# Mutations in a minibinder against a SnoaL-like domain

The target was a SnoaL-like domain-containing protein from Pseudonocardiaceae.

Target sequence: MQTTVHRLYAALAAGDVPAAAAVLRPDAVLHVPGTHPLAGEHAGIPAILEFLSATRARSDAGERIDVLDVLDGRDHVAVYCRVRAERGPATLDNPTVHLLRLEDDRVAEIWFHNREQAPVDAFWSGR

Starting binder: SILAFRLYIHELTLEITAKEIKDAKSDKKRKKDEKMYEYWFKNYKKVLKKYEAWLARGGRGPDSD

Predicted complex (target, then binder):
């Protein structure tokens, strides 16, 4: 398992903002698919941290990520996971792959590849 | 306030970029990281100016763009 990837997901699970920032390239980019308000490109550590803050603001307790498998490649790591969140009776249970590109032992790019995009769009649009 | 949060995360970004410059293993990498530091420092100054203006208003009014 890549030490950098383990550090990222441990930091996310702990809500440890400095630790999460420390595993990112300062010019890292997060690509969030969909049509919901949080979708799009989040470029740089500040934008990525604001994305994380926004998920906490739009849900009861932010996102919980259950890592199911980590698949190492040459320059990429595929993280197969299940992302859960709640907002009152509304729930998200999203099987997804986070594709991470690493550069100099830091995360340089992240793409979310969701199994089903429509439920993700519905949840973050905040009905 | 959201401006205080934005200052904090920009300070983290500058600290991390400074560490990348210090740890750079080649002149090419170091020059890339120095340009990145200049970019984030410019953004930090923009947020700081907004924060100082917000404080000058007694912490009143919009604290975001």
């Amino acid at each position: 398992m890549q030490t950098t990837v383990h550090r990222l997901y441990a930091a996310l699970a702990a809500g440890d903002v400095p630790a999460a920032a420390a595993v990112l390239r300062p010019d890292a980019v997060l690509h969030v698919p969909g049509t919901h308000p949080l979708a799009g490109e989040h470029a740089g550590i500040p934008a990525i941290l604001e994305f994380l803050s926004a998920t906490r603001a739009r849900s009861d307790a932010g996102e919980r990520i259950d890592v199911l498998d980590v698949l190492d490649g040459r320059d990429h790591v595929a993280v197969y996971c299940r992302v859960r969140a709640e907002r009152g009776p509304a729930t998200l249970d999203n099987p997804t792959v986070h594709l991470l590109r690493l550069e100099d032992d830091r995360v340089a790019e992240i793409w979310f590849h969701n199994r089903e995009q429509a439920p993700v769009d519905a949840f973050w649009s905040g009905r | 306030s959201i401006l205080a949060f934005r200052l904090y995360i920009h300070e983290l970004t500058l600290e991390i970029t400074a560490k990348e410059i210090k740890d750079a293993k080649s002149d090419k990498k170091r020059k890339k990281d120095e340009k990145m530091y200049e970019y984030w420092f410019k953004n930090y100054k923009k947020v700081l100016k907004k924060y100082e203006a917000w404080l000058a208003r007694g912490g009143r009014g919009p604290d975001s763009d």

All structures were predicted, and every binding outcome was computed from them rather than measured.

## Helix 1 beside target E50 and S53

The mutant F5->Y/R6->K/G58->R was a far better predicted binder than the starting design and became the incumbent. In binder helix 1, F5 had rested against target E50 and S53, whereas Y5 only grazed V17, L49 and S53. K6 kept the salt bridge to target E50 and also packed against it. Position 58, in helix 2, made no lasting contact before or after. These modest differences did not explain the gain or single out a mutation.

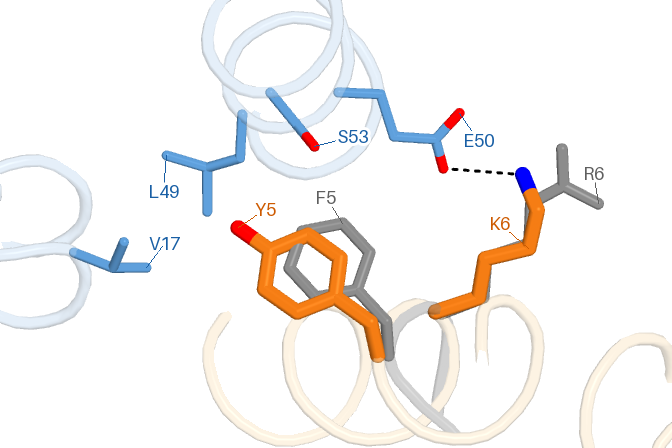
F5->Y and R6->K, with old side chains in gray, new ones in orange, and target V17, L49, E50 and S53 in blue. Each close-up shows one of several predicted models, with close polar atoms joined by dashes; only those that persist from model to model count as bonds in the text.

## Around the target's R25–D27 loop

With D33->S/W40->R in helix 2, computed binding went down sharply. Binder D33 had formed a salt bridge with target R25, while W40 had hydrogen-bonded to the backbone of target P26 and lain against P26, G44 and P46. The mutant could not be placed reliably, plausibly because it lacked the charge pair, the aromatic ring or both.

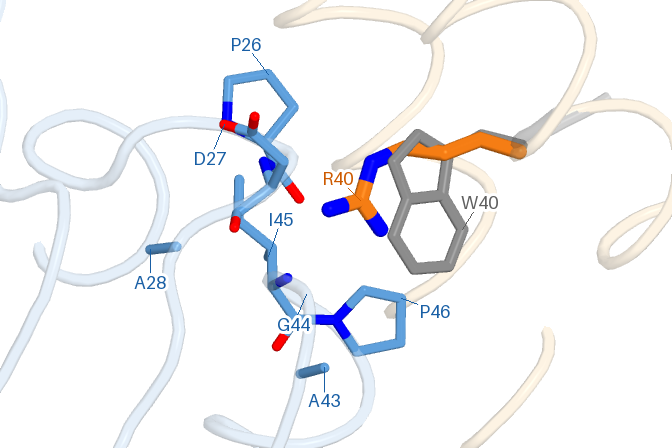
W40->R, overlaid on the incumbent's pose, near target P26, G44 and P46.

Y8->I/M36->T was predicted to be strongly deleterious. Binder Y8 had only brushed target V17 and P18, while M36 had covered P26 and D27. No dependable binding mode emerged. A short, branched threonine may not reach the loop as methionine does, although the two mutations were not separated.

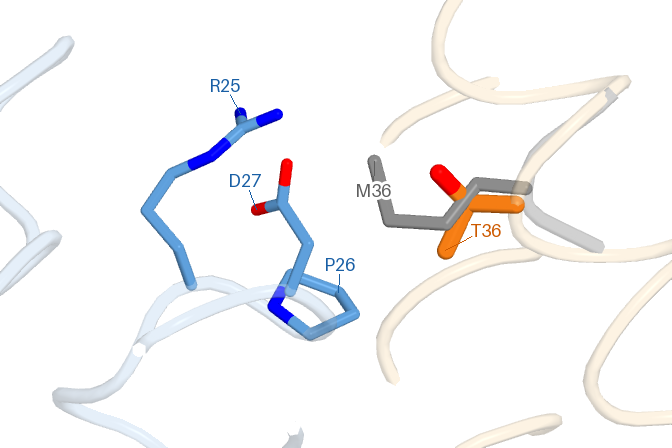
M36->T, superposed on the incumbent's pose, beside target R25, P26 and D27.

Predicted binding was greatly reduced by E20->R/K29->W. E20, in binder helix 1, had paired with target R25 and R106, and K29, in helix 2, had sat near the like-charged R25. The mutant's position on the target was uncertain. An arginine facing those arginines would probably be repelled, though the bulky tryptophan may also have interfered.

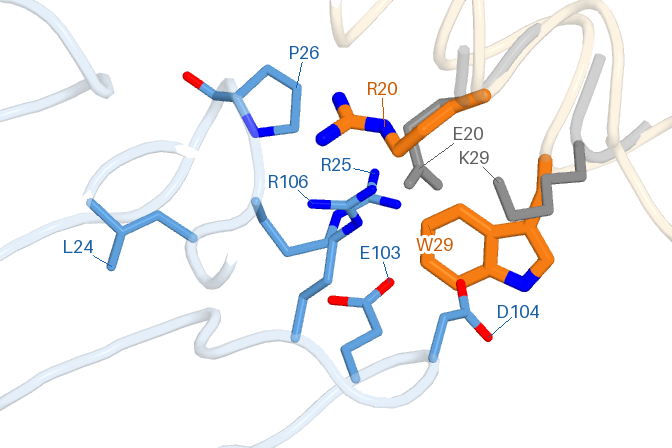
E20->R and K29->W, laid onto the incumbent's pose, near target R25, D104 and R106.

The single mutation M36->Q gave a much poorer predicted binder. Q36 still met target D27 but no longer P26. Binder I16 also lost P26, while Y5 gained packing with target S53 and L12 with A21. A polar amide presumably suits the proline ring less well than methionine's nonpolar side chain.

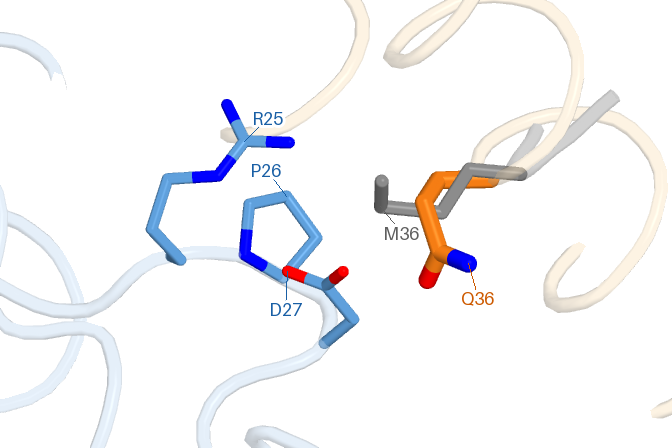
M36->Q beside target R25, P26 and D27.

## Along helix 1 and the adjoining face of helix 2

Y5->F/K29->M was less likely to bind, by the model. The restored F5 returned to target E50 and S53, and M29 leaned on target E103, removing a positive charge near R25. Binder L12 gained target A21 and K32 a salt bridge to D27, but I16 lost P26. Most of this looked favorable, so the contacts left the decline unexplained.

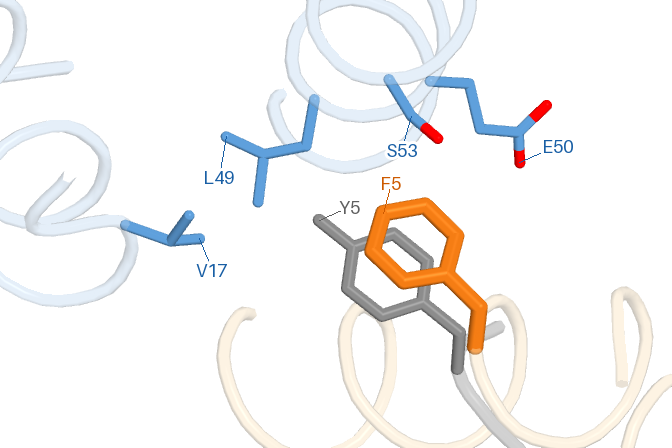
Y5->F near target V17, L49, E50 and S53.

I16->V improved predicted binding, and this mutant became the incumbent. The shorter helix 1 side chain retained target A21, P26 and I45 but gave up A22, and binder D33 lost its salt bridge to target R25. The lost contacts did not account for the gain; valine may simply fit this nonpolar patch with less crowding.

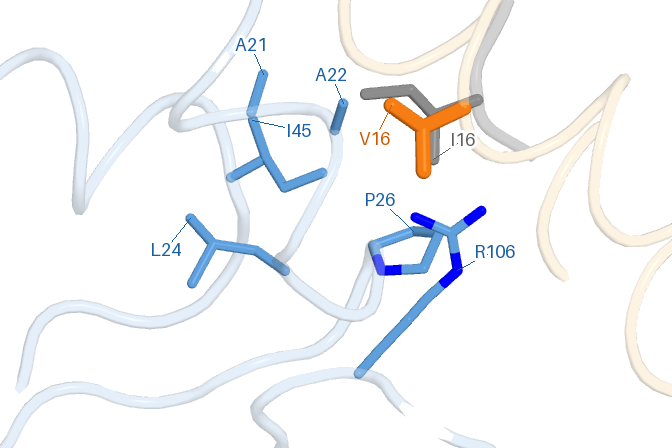
I16->V among target A21, A22, P26 and I45.

Against this incumbent, K6->R/E20->L/K28->E was predicted to be deleterious. The binder adopted a different pose, without the salt bridges from K6 to target E50 and from E20 to target R25 and R106. Instead, L20 lay against target W111 and R6 skimmed D69, while position 28 still had no stable contact. Removing the acid at position 20 may have released the binder from its site.

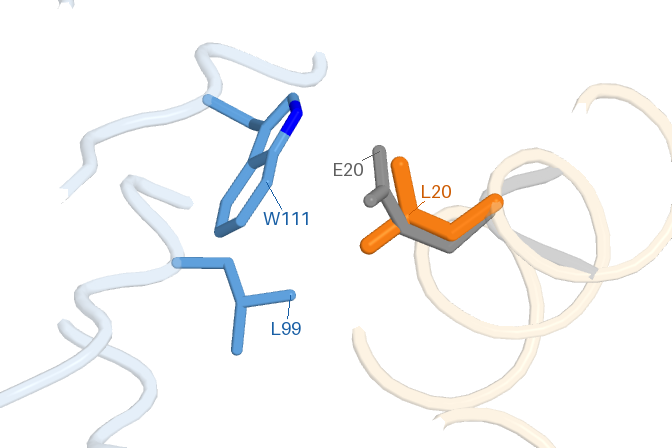
E20->L near target L99 and W111, with the incumbent overlaid on the new pose.

For M36->K, computed binding fell steeply. The methionine had contacted target P26 and D27, and the model found no convincing placement without it. Lysine might in principle pair with D27, but, as with glutamine, a polar tip appeared to be a poor substitute for nonpolar packing.

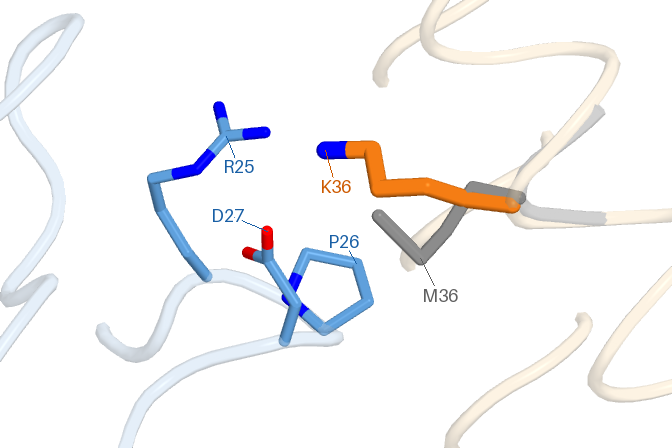
M36->K, superposed on the incumbent's pose, beside target R25, P26 and D27.

L12->M/K32->R was a far poorer predicted binder. Like the leucine, M12 touched target V17, P18 and A21. Like the lysine, R32 paired with target E103 and lay near R25. Elsewhere, binder D33 regained its salt bridge and W40 lost its packing against target P26. Such similar contacts offered no clear reason for so large a drop.

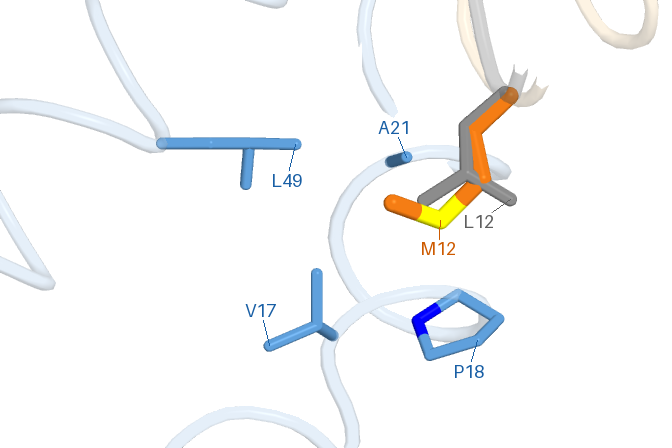
L12->M facing target V17, P18, A21 and L49.

L12->P greatly reduced predicted binding. P12 kept target A21 but lost V17 and P18. New contacts from binder Y8 to target V17, V16 to R106 and D33 to R25 did not compensate. Proline covers less surface than leucine and, lacking a backbone NH, probably also disturbed helix 1.

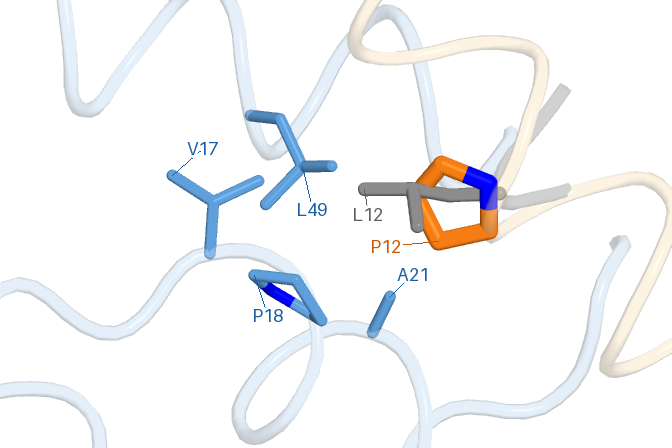
L12->P facing target V17, P18, A21 and L49.

## Contacts with target P26, P46 and R106

By the model, H10->F/T13->Y/W40->F was much less likely to bind. Binder H10 had touched target P46, T13 had sat against I45 and P46, and W40 had donated a hydrogen bond to the P26 backbone. No reliable complex was obtained. Tyrosine may be too large for position 13, and phenylalanine cannot donate that bond, but no individual effect was isolated.

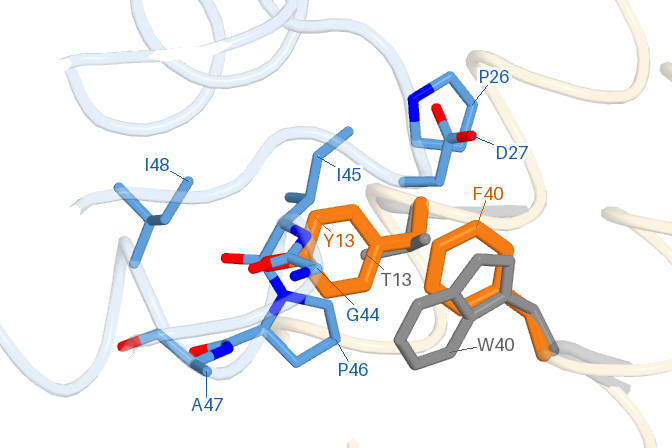
T13->Y and W40->F, laid onto the incumbent's pose, near target P26, G44, I45 and P46.

Computed binding went down with I9->V/H10->T. V9 kept target P46 and L49 but lost E50, and T10 hardly reached P46. Binder Y5 picked up target E50 and T13 picked up P26, while W40 lost its hydrogen bond. The smaller side chains may have loosened the fit around P46.

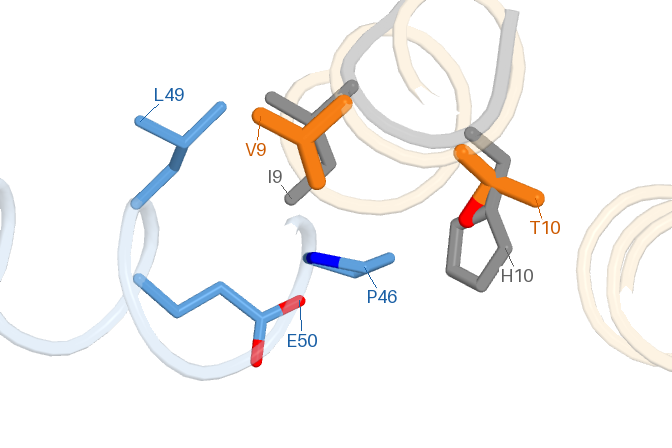
I9->V and H10->T beside target P46, L49 and E50.

On its own, W40->F was predicted to be highly deleterious. The phenyl ring still lay against target P26 and P46, and binder E20 gained contact with P26, but the G44 contact and the hydrogen bond to the P26 backbone disappeared. This suggested that aromatic packing without a donor was insufficient here.

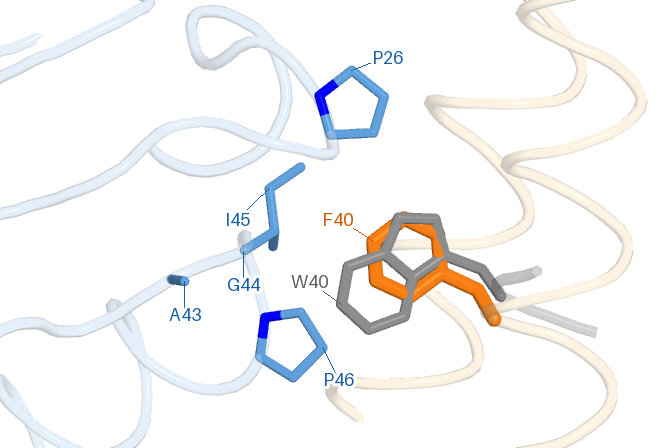
W40->F near target P26, G44 and P46.

T17->W made the design far less likely to bind in the model. The threonine, in helix 1, had rested on target P26, and the mutant could not be positioned with any certainty. An indole probably needs more room than this loop leaves.

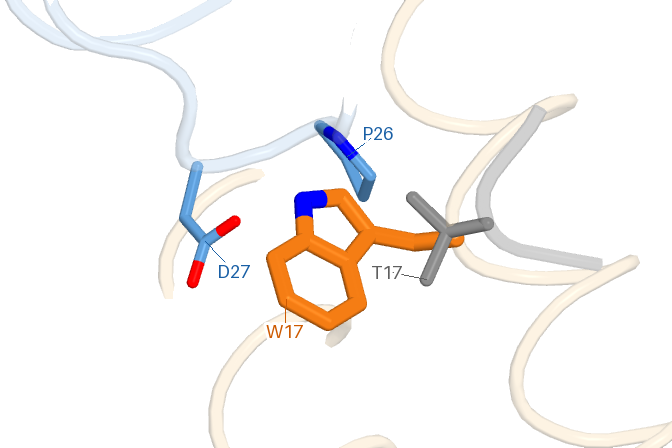
T17->W, overlaid on the incumbent's pose, beside target P26 and D27.

E20->L alone reduced predicted binding. The salt bridges to target R25 and R106 were lost, and the binder again moved to a pose with L20 against target W111. This mutation was therefore enough to shift the pose, which supported a role for the glutamate in locating the binder.

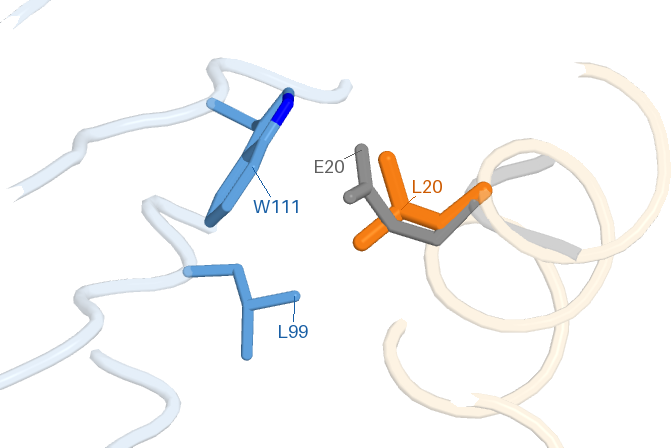
E20->L beside target L99 and W111, with the incumbent superposed on the new pose.

W40->Y/F41->L was predicted to be beneficial and was carried forward. Y40 lost target G44, as F40 had, but kept the hydrogen bond to the P26 backbone along with packing against P26 and P46. Position 41 had no persistent target contact in either form. Binder K29 left the vicinity of target R25 and paired with D104, K32 paired with D27, and E20 gained the P26 contact that V16 lost. Tyrosine's hydroxyl likely explained the contrast with phenylalanine, although the gain could not be assigned to either mutation alone.

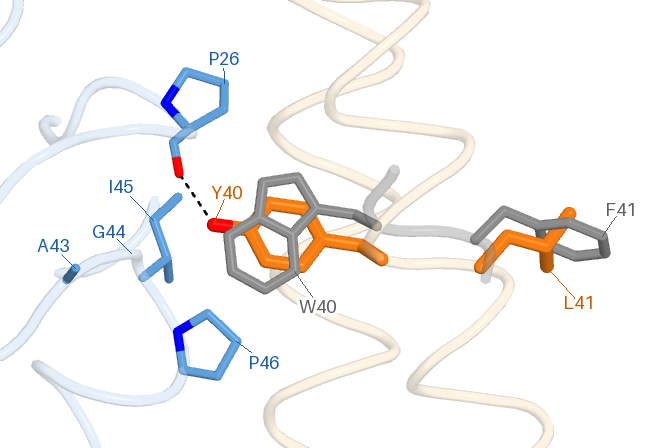
W40->Y and F41->L, shown with target P26, G44 and P46.

## The interface as a whole

This mutant was the best overall and a far better predicted binder than the start, with a confidently modelled interface. It carried F5->Y/R6->K/I16->V/W40->Y/F41->L/G58->R.

Final binder: SILAYKLYIHELTLEVTAKEIKDAKSDKKRKKDEKMYEYYLKNYKKVLKKYEAWLARRGRGPDSD

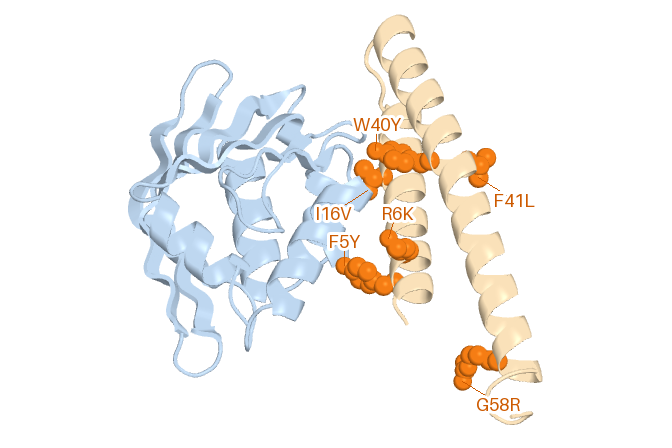
The final complex, with the target in pale blue, the binder in pale orange and side chains that differ from the start as orange spheres.

The predictions favored close packing around target P26 and P46, flanked by salt bridges. In binder helix 2, they favored methionine at position 36 and, at 40, an aromatic side chain able to donate a hydrogen bond to the P26 backbone. In helix 1, they favored leucine at 12 against target V17 and P18, valine at 16 against A21 and I45, a compact threonine at 17, and glutamate at 20 facing R25 and R106.

Support for binder I9, H10 and T13 around target P46, and for Y5 beside S53, came only from combined mutations. The same held for the charge pairs of binder K6 with target E50, K29 with D104, K32 with D27 and E103, and D33 with R25. The predictions disfavored proline at binder position 12, a bulky ring at 17, loss of the acid at 20, polar or charged residues at 36, and a ring without a donor at 40.